Designing an antibody against a Flavobacteriaceae lipocalin-like domain-containing protein

Target sequence: MKKLLIICSLVLISCNSKIDKNQLHLLNGYWEIKEVTFKDGAKKEYSINSTIDYIQLDSLKGFRKKVDPKFNGTFETSNDAEPFVIRISNDSVYMSYSNNANIWEEVLTQLSKESFSVKNNQGTTYHYNKFEPINITP

Starting antibody Fv, numbered sequentially along each chain: VH: EVQLQQSGTVLARPGTSVKMSCKASGYDILEESMHWVKQRPGQGLEWIGSISAYYGSTNYKQKFKGKAKLTAVTSASTAYMEVNSLTNEDSAVYYCTRFPFIMSEAYWGQGTLVTVSA VL: DIQMTQTTSSLSASLGDRVTIGCRASQDIENFLNWYQQKPDGAVRLLIYYATRLESGVPSRFSGSGSGTHFSLTISNLEQEDIGTYFCHQNRRYPYTFGSGTKLEIK

This is the structural model for those sequences.
Amino acid sequence: MKKLLIICSLVLISCNSKIDKNQLHLLNGYWEIKEVTFKDGAKKEYSINSTIDYIQLDSLKGFRKKVDPKFNGTFETSNDAEPFVIRISNDSVYMSYSNNANIWEEVLTQLSKESFSVKNNQGTTYHYNKFEPINITP
Amino acid sequence: EVQLQQSGTVLARPGTSVKMSCKASGYDILEESMHWVKQRPGQGLEWIGSISAYYGSTNYKQKFKGKAKLTAVTSASTAYMEVNSLTNEDSAVYYCTRFPFIMSEAYWGQGTLVTVSA
Amino acid sequence: DIQMTQTTSSLSASLGDRVTIGCRASQDIENFLNWYQQKPDGAVRLLIYYATRLESGVPSRFSGSGSGTHFSLTISNLEQEDIGTYFCHQNRRYPYTFGSGTKLEIK
Repeated sequence: MKKLLIICSLVLISCNSKIDKNQLHLLNGYWEIKEVTFKDGAKKEYSINSTIDYIQLDSLKGFRKKVDPKFNGTFETSNDAEPFVIRISNDSVYMSYSNNANIWEEVLTQLSKESFSVKNNQGTTYHYNKFEPINITP
Repeated sequence: EVQLQQSGTVLARPGTSVKMSCKASGYDILEESMHWVKQRPGQGLEWIGSISAYYGSTNYKQKFKGKAKLTAVTSASTAYMEVNSLTNEDSAVYYCTRFPFIMSEAYWGQGTLVTVSA
Repeated sequence: DIQMTQTTSSLSASLGDRVTIGCRASQDIENFLNWYQQKPDGAVRLLIYYATRLESGVPSRFSGSGSGTHFSLTISNLEQEDIGTYFCHQNRRYPYTFGSGTKLEIK
């Protein structure tokens, strides 16, 4: 009885925050990694000089790439971009990546104007903050 | 195989409206925005706007706001554009297209010719 | 709005030639630059996307270069089928904009 009630309580407390599927456009922009939370709860924090991720999403298809910020508020980029498709299943939002042989996914666990988080299949969660370039007034 | 099949040529009178269609096959129009492009005779390509069937949202170049109306029917895999209050300036070929992303192919419809004459 | 400039409105070249078509953006568009070919019958196809990437099924004699504000399309070993008008297009920022086009004719 008590063990069943505890299990039901844990099931009601979802590990995944509900994502507003109408707000997926918030993924667009530049993002810096701030923190990684491993499966065992250990954390690694990153400095503000981390490599920046750029995401562009159109409806359900997008890409993600690494960029290096420059002092003039622009970015130096490479041609190495990772395309992804949004897959929605049972109220979970996945960023589904593929190459010629493999498909791999991250679940979007949190999304706002200022931050997002994704969890991989090994239980590692990556936390990103919106990156804003140095503001240069005219 | 991906195809964008557009509706046929329209001959129209000034002051009327035209609604043209773009039927997509070989992919799901929920996946990417559909874009519309205007080309007047002897002129270049001009972007009109886009529609995301997923969000039900549109974006228009400023000069086309209130002039063009973009809609989509997901179950029919078809996007539509209505151009109102037709004038000679609206005589053009209108294309629907899916623009490329970094790893995504692009596709263009064959165009719909609209001729406005008294 | 971002203006896309193709200063050359037409080109005449011979079969086997190497031609280069330029395109300049009024603002930094990174690599969000595409090249299209419009055939005389009006059909439009993508040649190059993301400034330098060759579209599937496009012959390797087509290549794109540049980033930021200056871009080029190069056609090597020109063939009869390459007749048409070439447009650059930026998809970095709405409203999306095209260059005015460069018409390619074979002598």

All structures here were computed, so every binding effect is a prediction rather than a measurement.

1. The heavy-chain E32D/light-chain F32Y mutant was predicted to lose much of its affinity and had no reliable pose. In the parent, heavy-chain Glu32 formed a salt bridge with target Lys61, and light-chain Phe32 rested against target Phe63. Either the shorter acid or the added hydroxyl may have fitted poorly.

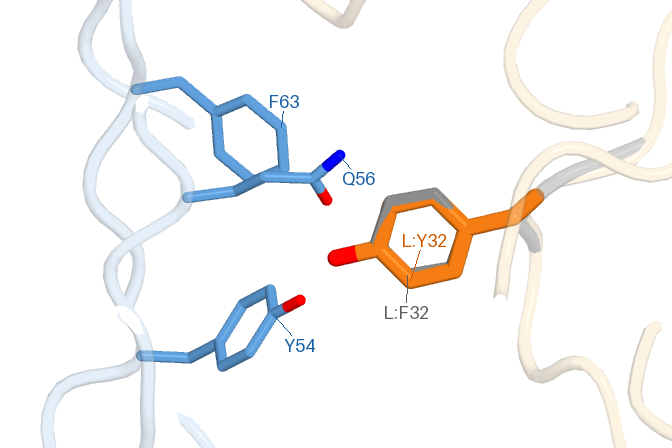
Light-chain F32Y overlaid on the parent's pose near target Tyr54, Gln56 and Phe63, with the old side chain gray, the new one orange and target residues blue. Each close-up shows one of several predicted models, with close polar atoms joined by dashes; some don't hold up in repeat predictions, and the text doesn't count them.

2. Modeling suggested that heavy-chain F101A/I102R loosened binding greatly. These CDR-H3 positions had covered target Asp58, Lys61, Gly62, Phe63 and Ala81. No placement was trustworthy, plausibly because alanine left a gap and arginine brought charge to a largely nonpolar patch.

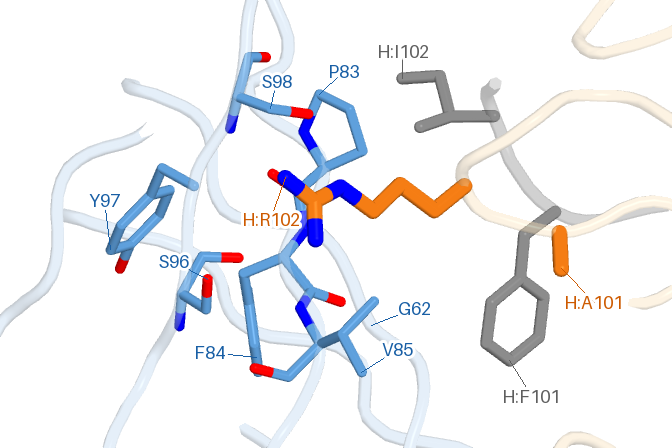
Heavy-chain F101A/I102R overlaid on the parent's pose near target Gly62, Pro83 and Phe84.

3. Given light-chain F32M/N91V, the antibody was expected to bind worse, and its pose became uncertain. Light-chain Asn91 had only grazed target Gln56, so losing the aromatic contact with target Phe63 was a plausible, though unisolated, cause.

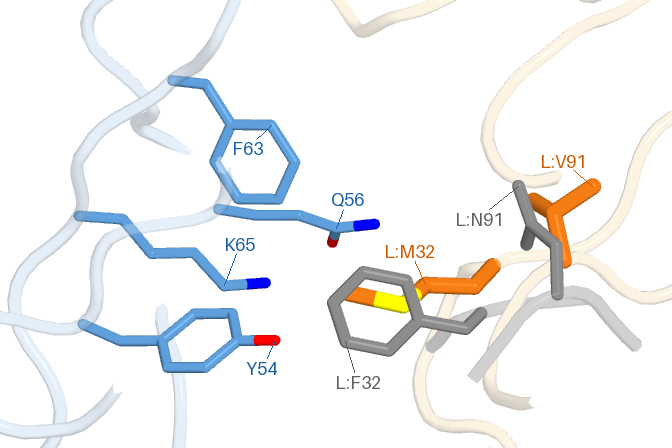
Light-chain F32M/N91V near target Tyr54, Gln56 and Phe63.

4. With heavy-chain Y55H/light-chain R53Y included, predicted binding fell far below the parent's. Heavy-chain Tyr55 had touched target Asn22 and Ser59 and hydrogen-bonded to the His25 backbone, whereas light-chain Arg53 merely brushed target Asn79. Without a dependable pose, the cause stayed open.

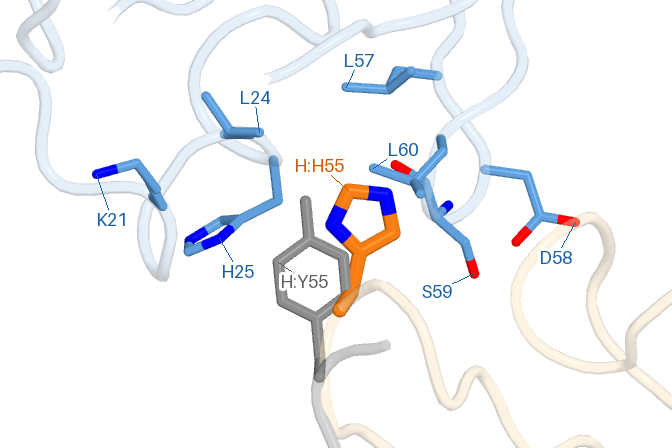
Heavy-chain Y55H overlaid on the parent's pose near target His25 and Ser59.

5. The computed verdict on heavy-chain E32M/S33E was sharply reduced binding, with no settled pose. Methionine could not keep the salt bridge to target Lys61. Heavy-chain Ser33 had hydrogen-bonded to target Asp58 through both backbone and side chain, and a larger, negative glutamate would probably crowd and repel that acid.

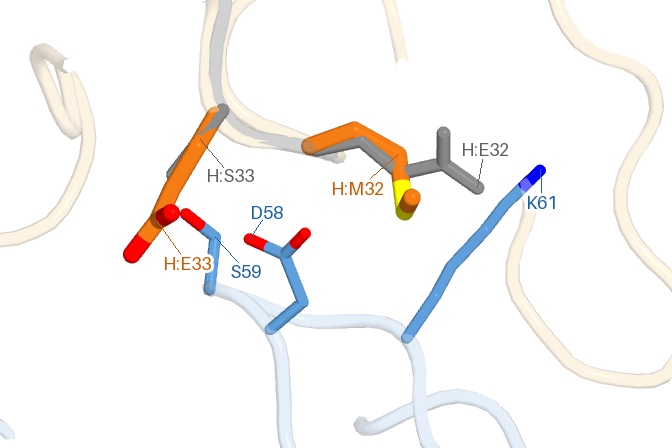
Heavy-chain E32M/S33E near target Asp58, Ser59 and Lys61.

6. The light-chain D28Y/E30Y mutant was predicted to bind far more weakly. Neither CDR-L1 acid had held a steady contact with the target and the mutant could not be placed reliably, so contacts did not explain the drop.

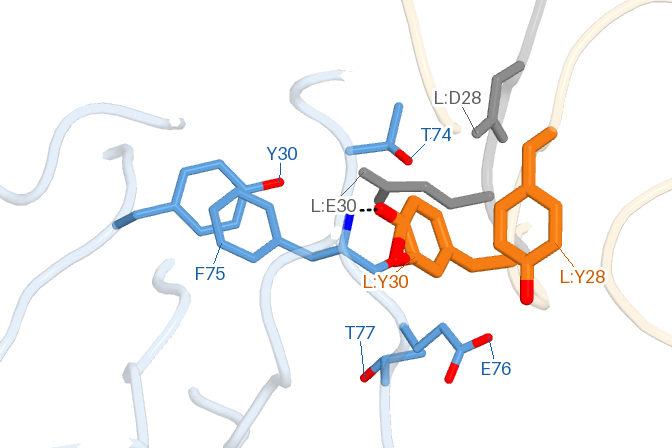
Light-chain D28Y/E30Y near target Tyr30, Phe75 and Glu76.

7. The modeled complex suggested that heavy-chain E32Q/S104R left binding about unchanged. Heavy-chain Gln32 still lay against target Lys61 without the salt bridge, and heavy-chain Arg104 put a positive charge near that lysine, which serine had hardly reached. Light-chain Arg92 lost its hydrogen bond to target Tyr30. The salt bridge looked dispensable, but the parent was kept.

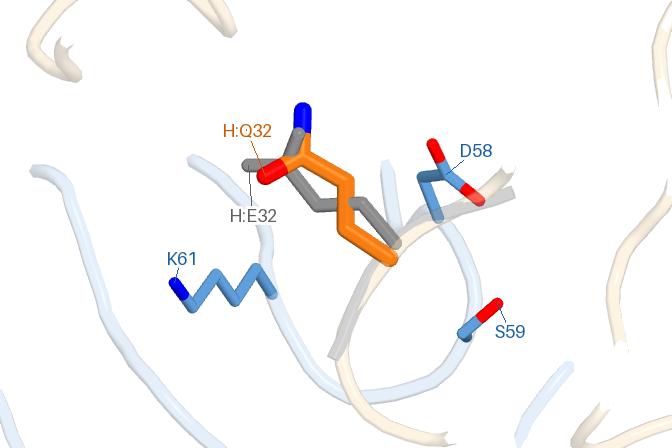
Heavy-chain E32Q near target Asp58, Ser59 and Lys61.

8. Given heavy-chain E32I/F101M, the antibody was expected to bind far better, and this mutant became the parent. Heavy-chain Ile32 traded the salt bridge for packing against target Asp58. Where heavy-chain Phe101 had covered target Asp58, Lys61 and Gly62, methionine lay across Gln56, Leu57, Asp58 and Phe63. Its flexible side chain may have followed the strands more closely than a rigid ring, though the two mutations shared the credit. Heavy-chain Ile102 also reached target Lys65, while light-chain Phe32 left target Phe63.

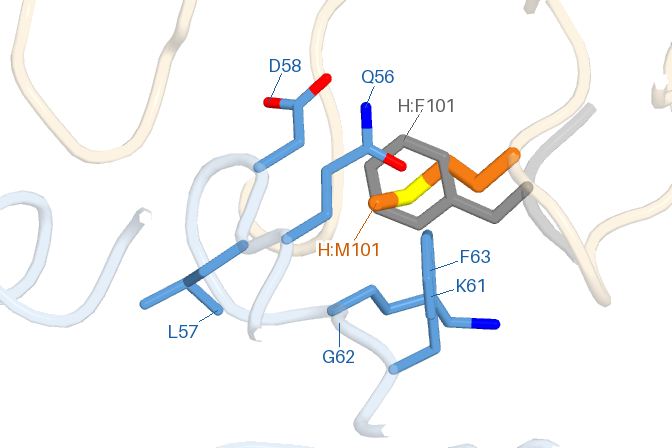
Heavy-chain F101M near target Gln56, Leu57, Asp58 and Phe63.

9. With heavy-chain S33F/Y55D included, the antibody badly underperformed the new parent in the model and lacked a credible pose. Phenylalanine had no hydroxyl to offer target Asp58 and was probably too bulky. Aspartate replaced the ring beside target Asn22 with a short, charged group.

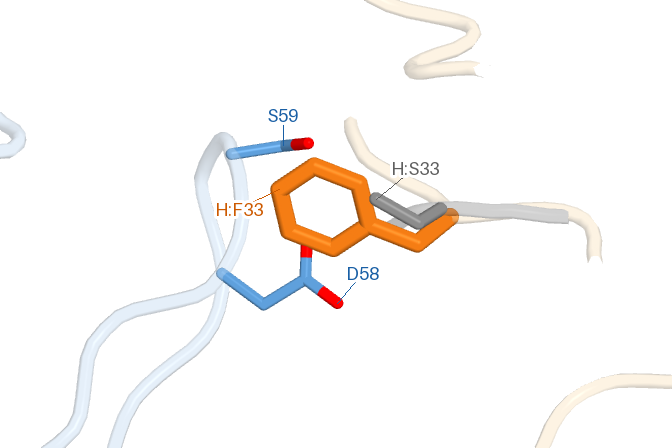
Heavy-chain S33F overlaid on the parent's pose near target Asp58 and Ser59.

10. The predicted verdict on heavy-chain E31R/I32Y was much weaker binding, with no convincing pose. In this parent, heavy-chain Glu31 made backbone hydrogen bonds to target Leu60 and Lys61, plus a salt bridge to the lysine. Arginine could have turned that attraction into repulsion, while tyrosine added bulk where isoleucine had met target Asp58.

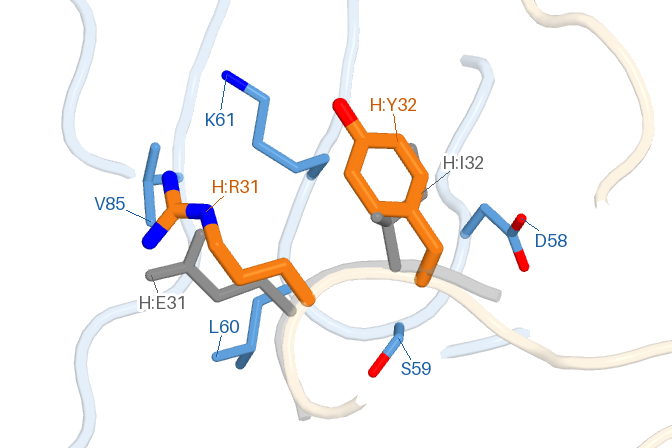
Heavy-chain E31R/I32Y near target Asp58, Leu60 and Lys61.

11. The heavy-chain I32Y/light-chain F32Q mutant was predicted to lose affinity. Heavy-chain Tyr32 leaned on target Lys61 instead of Asp58, and light-chain Gln32 only skimmed target Tyr54, where phenylalanine had packed. Heavy-chain Tyr54 also lost its contacts with target Lys21, Leu24 and Ser59. Since I32Y allowed a pose here, E31R had probably contributed to the previous mutant's steeper fall.

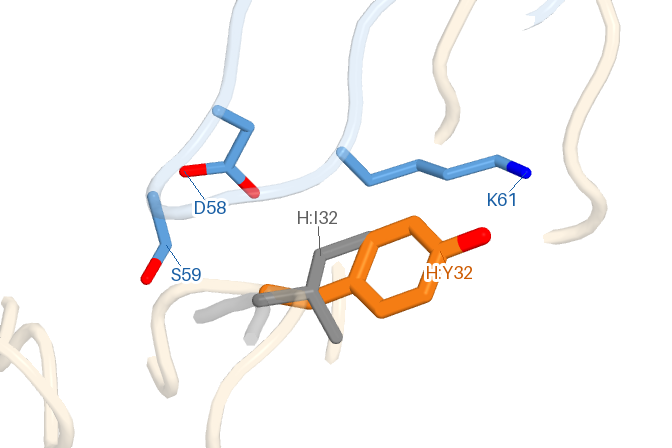
Heavy-chain I32Y near target Asp58, Ser59 and Lys61.

12. Modeling suggested that heavy-chain Y54F/Y55V tightened binding, and both CDR-H2 mutations were carried forward. Heavy-chain Phe54 kept tyrosine's contacts with target Ser59, Leu60 and Ile88 but packed on Lys21 instead of Leu24. The hydroxyl's bond to the target Lys21 backbone gave way to one from the antibody's own backbone. Heavy-chain Val55 still touched target Asn22 but gave up the bond to His25. Less polar side chains seemed to suit this area between helix and loop.

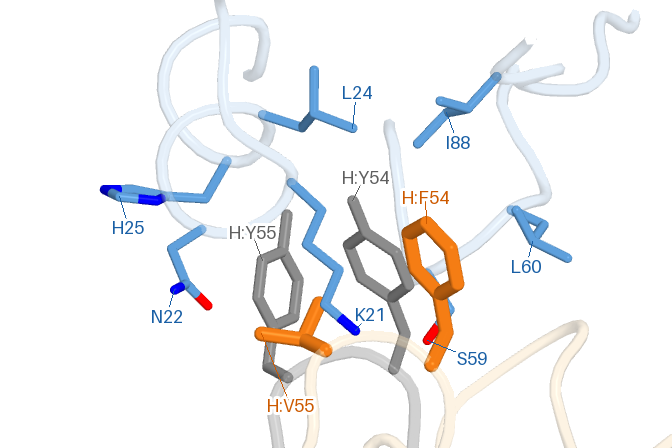
Heavy-chain Y54F/Y55V near target Lys21, Asn22, Leu60 and Ile88.

13. Given heavy-chain S33V/M101A, the antibody was expected to bind far worse, and no clear pose emerged. Valine removed the hydroxyl that bonded to target Asp58, and alanine was presumably too short to replace methionine along target Gln56, Leu57, Asp58, Lys61 and Phe63.

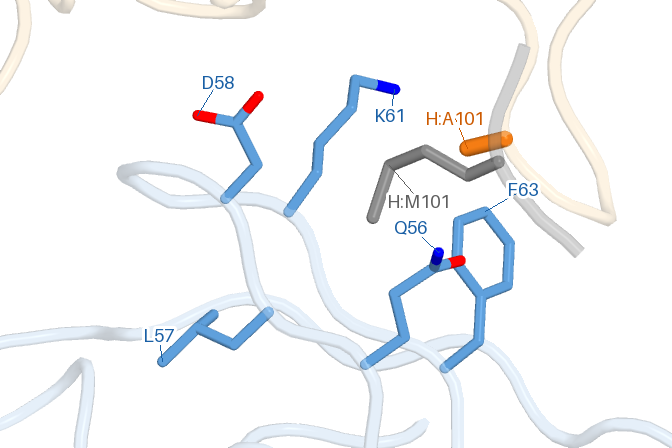
Heavy-chain M101A overlaid on the parent's pose near target Gln56, Leu57 and Phe63.

14. With heavy-chain L30I/I102T included, predicted binding tracked the parent closely, and neither mutation was kept. Heavy-chain Ile30 packed on target Leu60, which leucine had scarcely touched. Heavy-chain Thr102 retained target Phe63 but lost Tyr54, Gln56 and Lys65. Gains elsewhere, including a hydrogen bond from light-chain Tyr50 to target Lys65, may have balanced the losses.

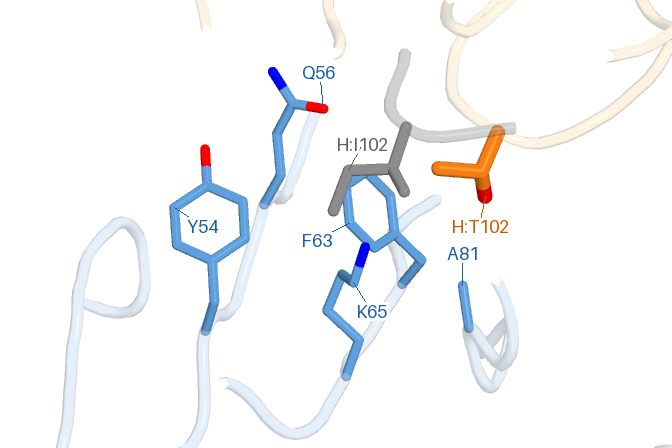
Heavy-chain I102T near target Tyr54, Gln56, Phe63 and Lys65.

15. The computed verdict on light-chain F32W/Y50K was reduced binding. Light-chain Trp32 sat on target Gln56 and Phe63 rather than Tyr54, and heavy-chain Ile102 lost its hold on target Tyr54 and Gln56, perhaps displaced by the larger ring. Light-chain Lys50 replaced a faint contact with target Thr77 with likely repulsion from Lys65.

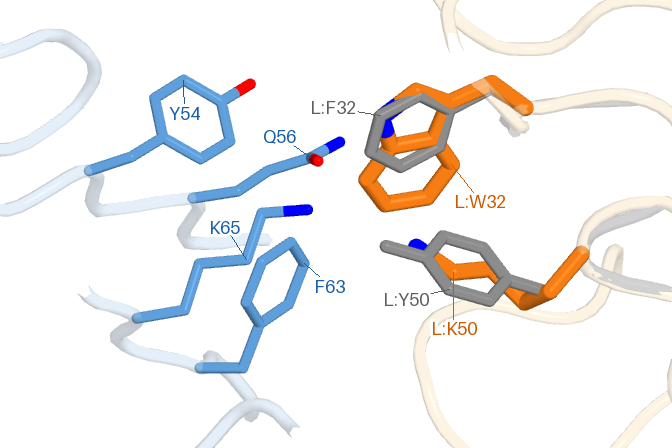
Light-chain F32W/Y50K near target Gln56, Phe63 and Lys65, with the parent overlaid on the mutant's pose.

16. The heavy-chain F54K/light-chain R53K mutant was predicted to lose affinity heavily, and its placement was unreliable. The light-chain swap preserved a positive charge that had sat near target Lys65. The heavy-chain swap seemed the likelier cause, putting charge where a ring had nestled among target Lys21, Leu60 and Ile88.

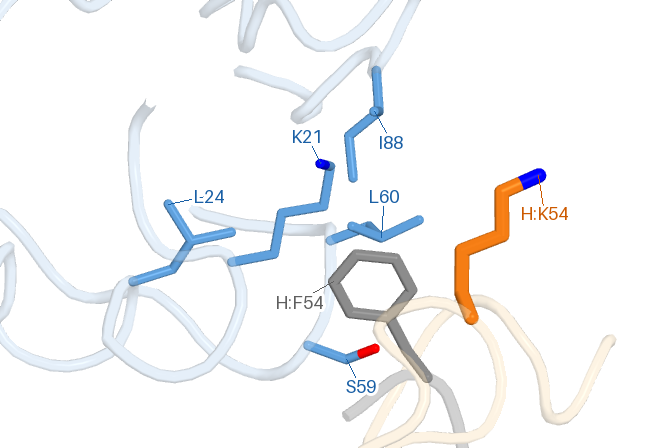
Heavy-chain F54K near target Lys21, Leu60 and Ile88.

17. The modeled complex suggested that heavy-chain F54Y/M103F loosened binding. The restored heavy-chain Tyr54 regained target Leu24 but let go of Lys21 and Ile88. Heavy-chain Phe103 packed on target Pro83 instead of Phe63 and Ala81, and heavy-chain Ile102 lost its backbone bond to target Gln56. Either the hydroxyl or the bulkier CDR-H3 could have been responsible.

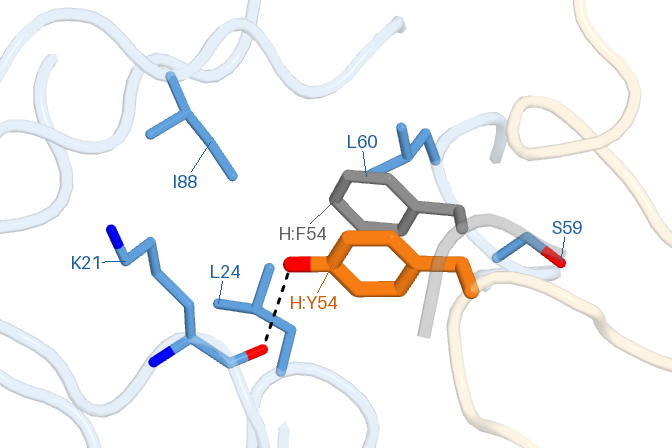
Heavy-chain F54Y near target Lys21, Leu24, Leu60 and Ile88.

The best design overall was mutant 12, carrying heavy-chain E32I/Y54F/Y55V/F101M and an unchanged light chain. It was predicted to bind far better than the start, with moderate confidence in its interface.

Final sequence: VH: EVQLQQSGTVLARPGTSVKMSCKASGYDILEISMHWVKQRPGQGLEWIGSISAFVGSTNYKQKFKGKAKLTAVTSASTAYMEVNSLTNEDSAVYYCTRFPMIMSEAYWGQGTLVTVSA VL: DIQMTQTTSSLSASLGDRVTIGCRASQDIENFLNWYQQKPDGAVRLLIYYATRLESGVPSRFSGSGSGTHFSLTISNLEQEDIGTYFCHQNRRYPYTFGSGTKLEIK

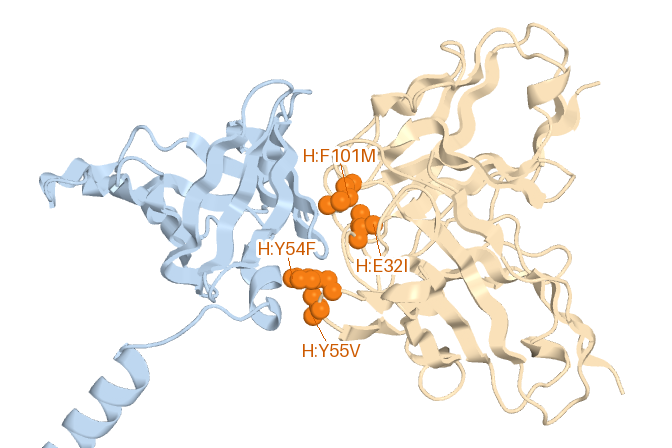
The final complex, with the target pale blue, the antibody pale orange and side chains that differ from the start as orange spheres.

The predictions favored a heavy-chain grip on the target's stretch from Tyr54 to Lys65, though paired mutations made each preference an inference. In CDR-H3, that meant flexible, nonpolar Met101 across target Gln56 and Phe63, flanked by Ile102 and Met103, with threonine apparently tolerated at 102. In CDR-H1, it meant acidic Glu31 near target Lys61, with compact Ile32 and small, hydrogen-bonding Ser33 at target Asp58. In CDR-H2, Ser52 bonded to target Ser59, the plain ring of Phe54 met target Leu60 and Ile88, and small, nonpolar Val55 met target Asn22. Light-chain Phe32 was best left against target Tyr54.

The models argued against enlarging heavy-chain Ser33, cutting heavy-chain position 101 to alanine, or putting positive charge at heavy-chain 31, 54 or 102 or light-chain 50. Overall, they favored close nonpolar packing around a few well-placed hydrogen bonds.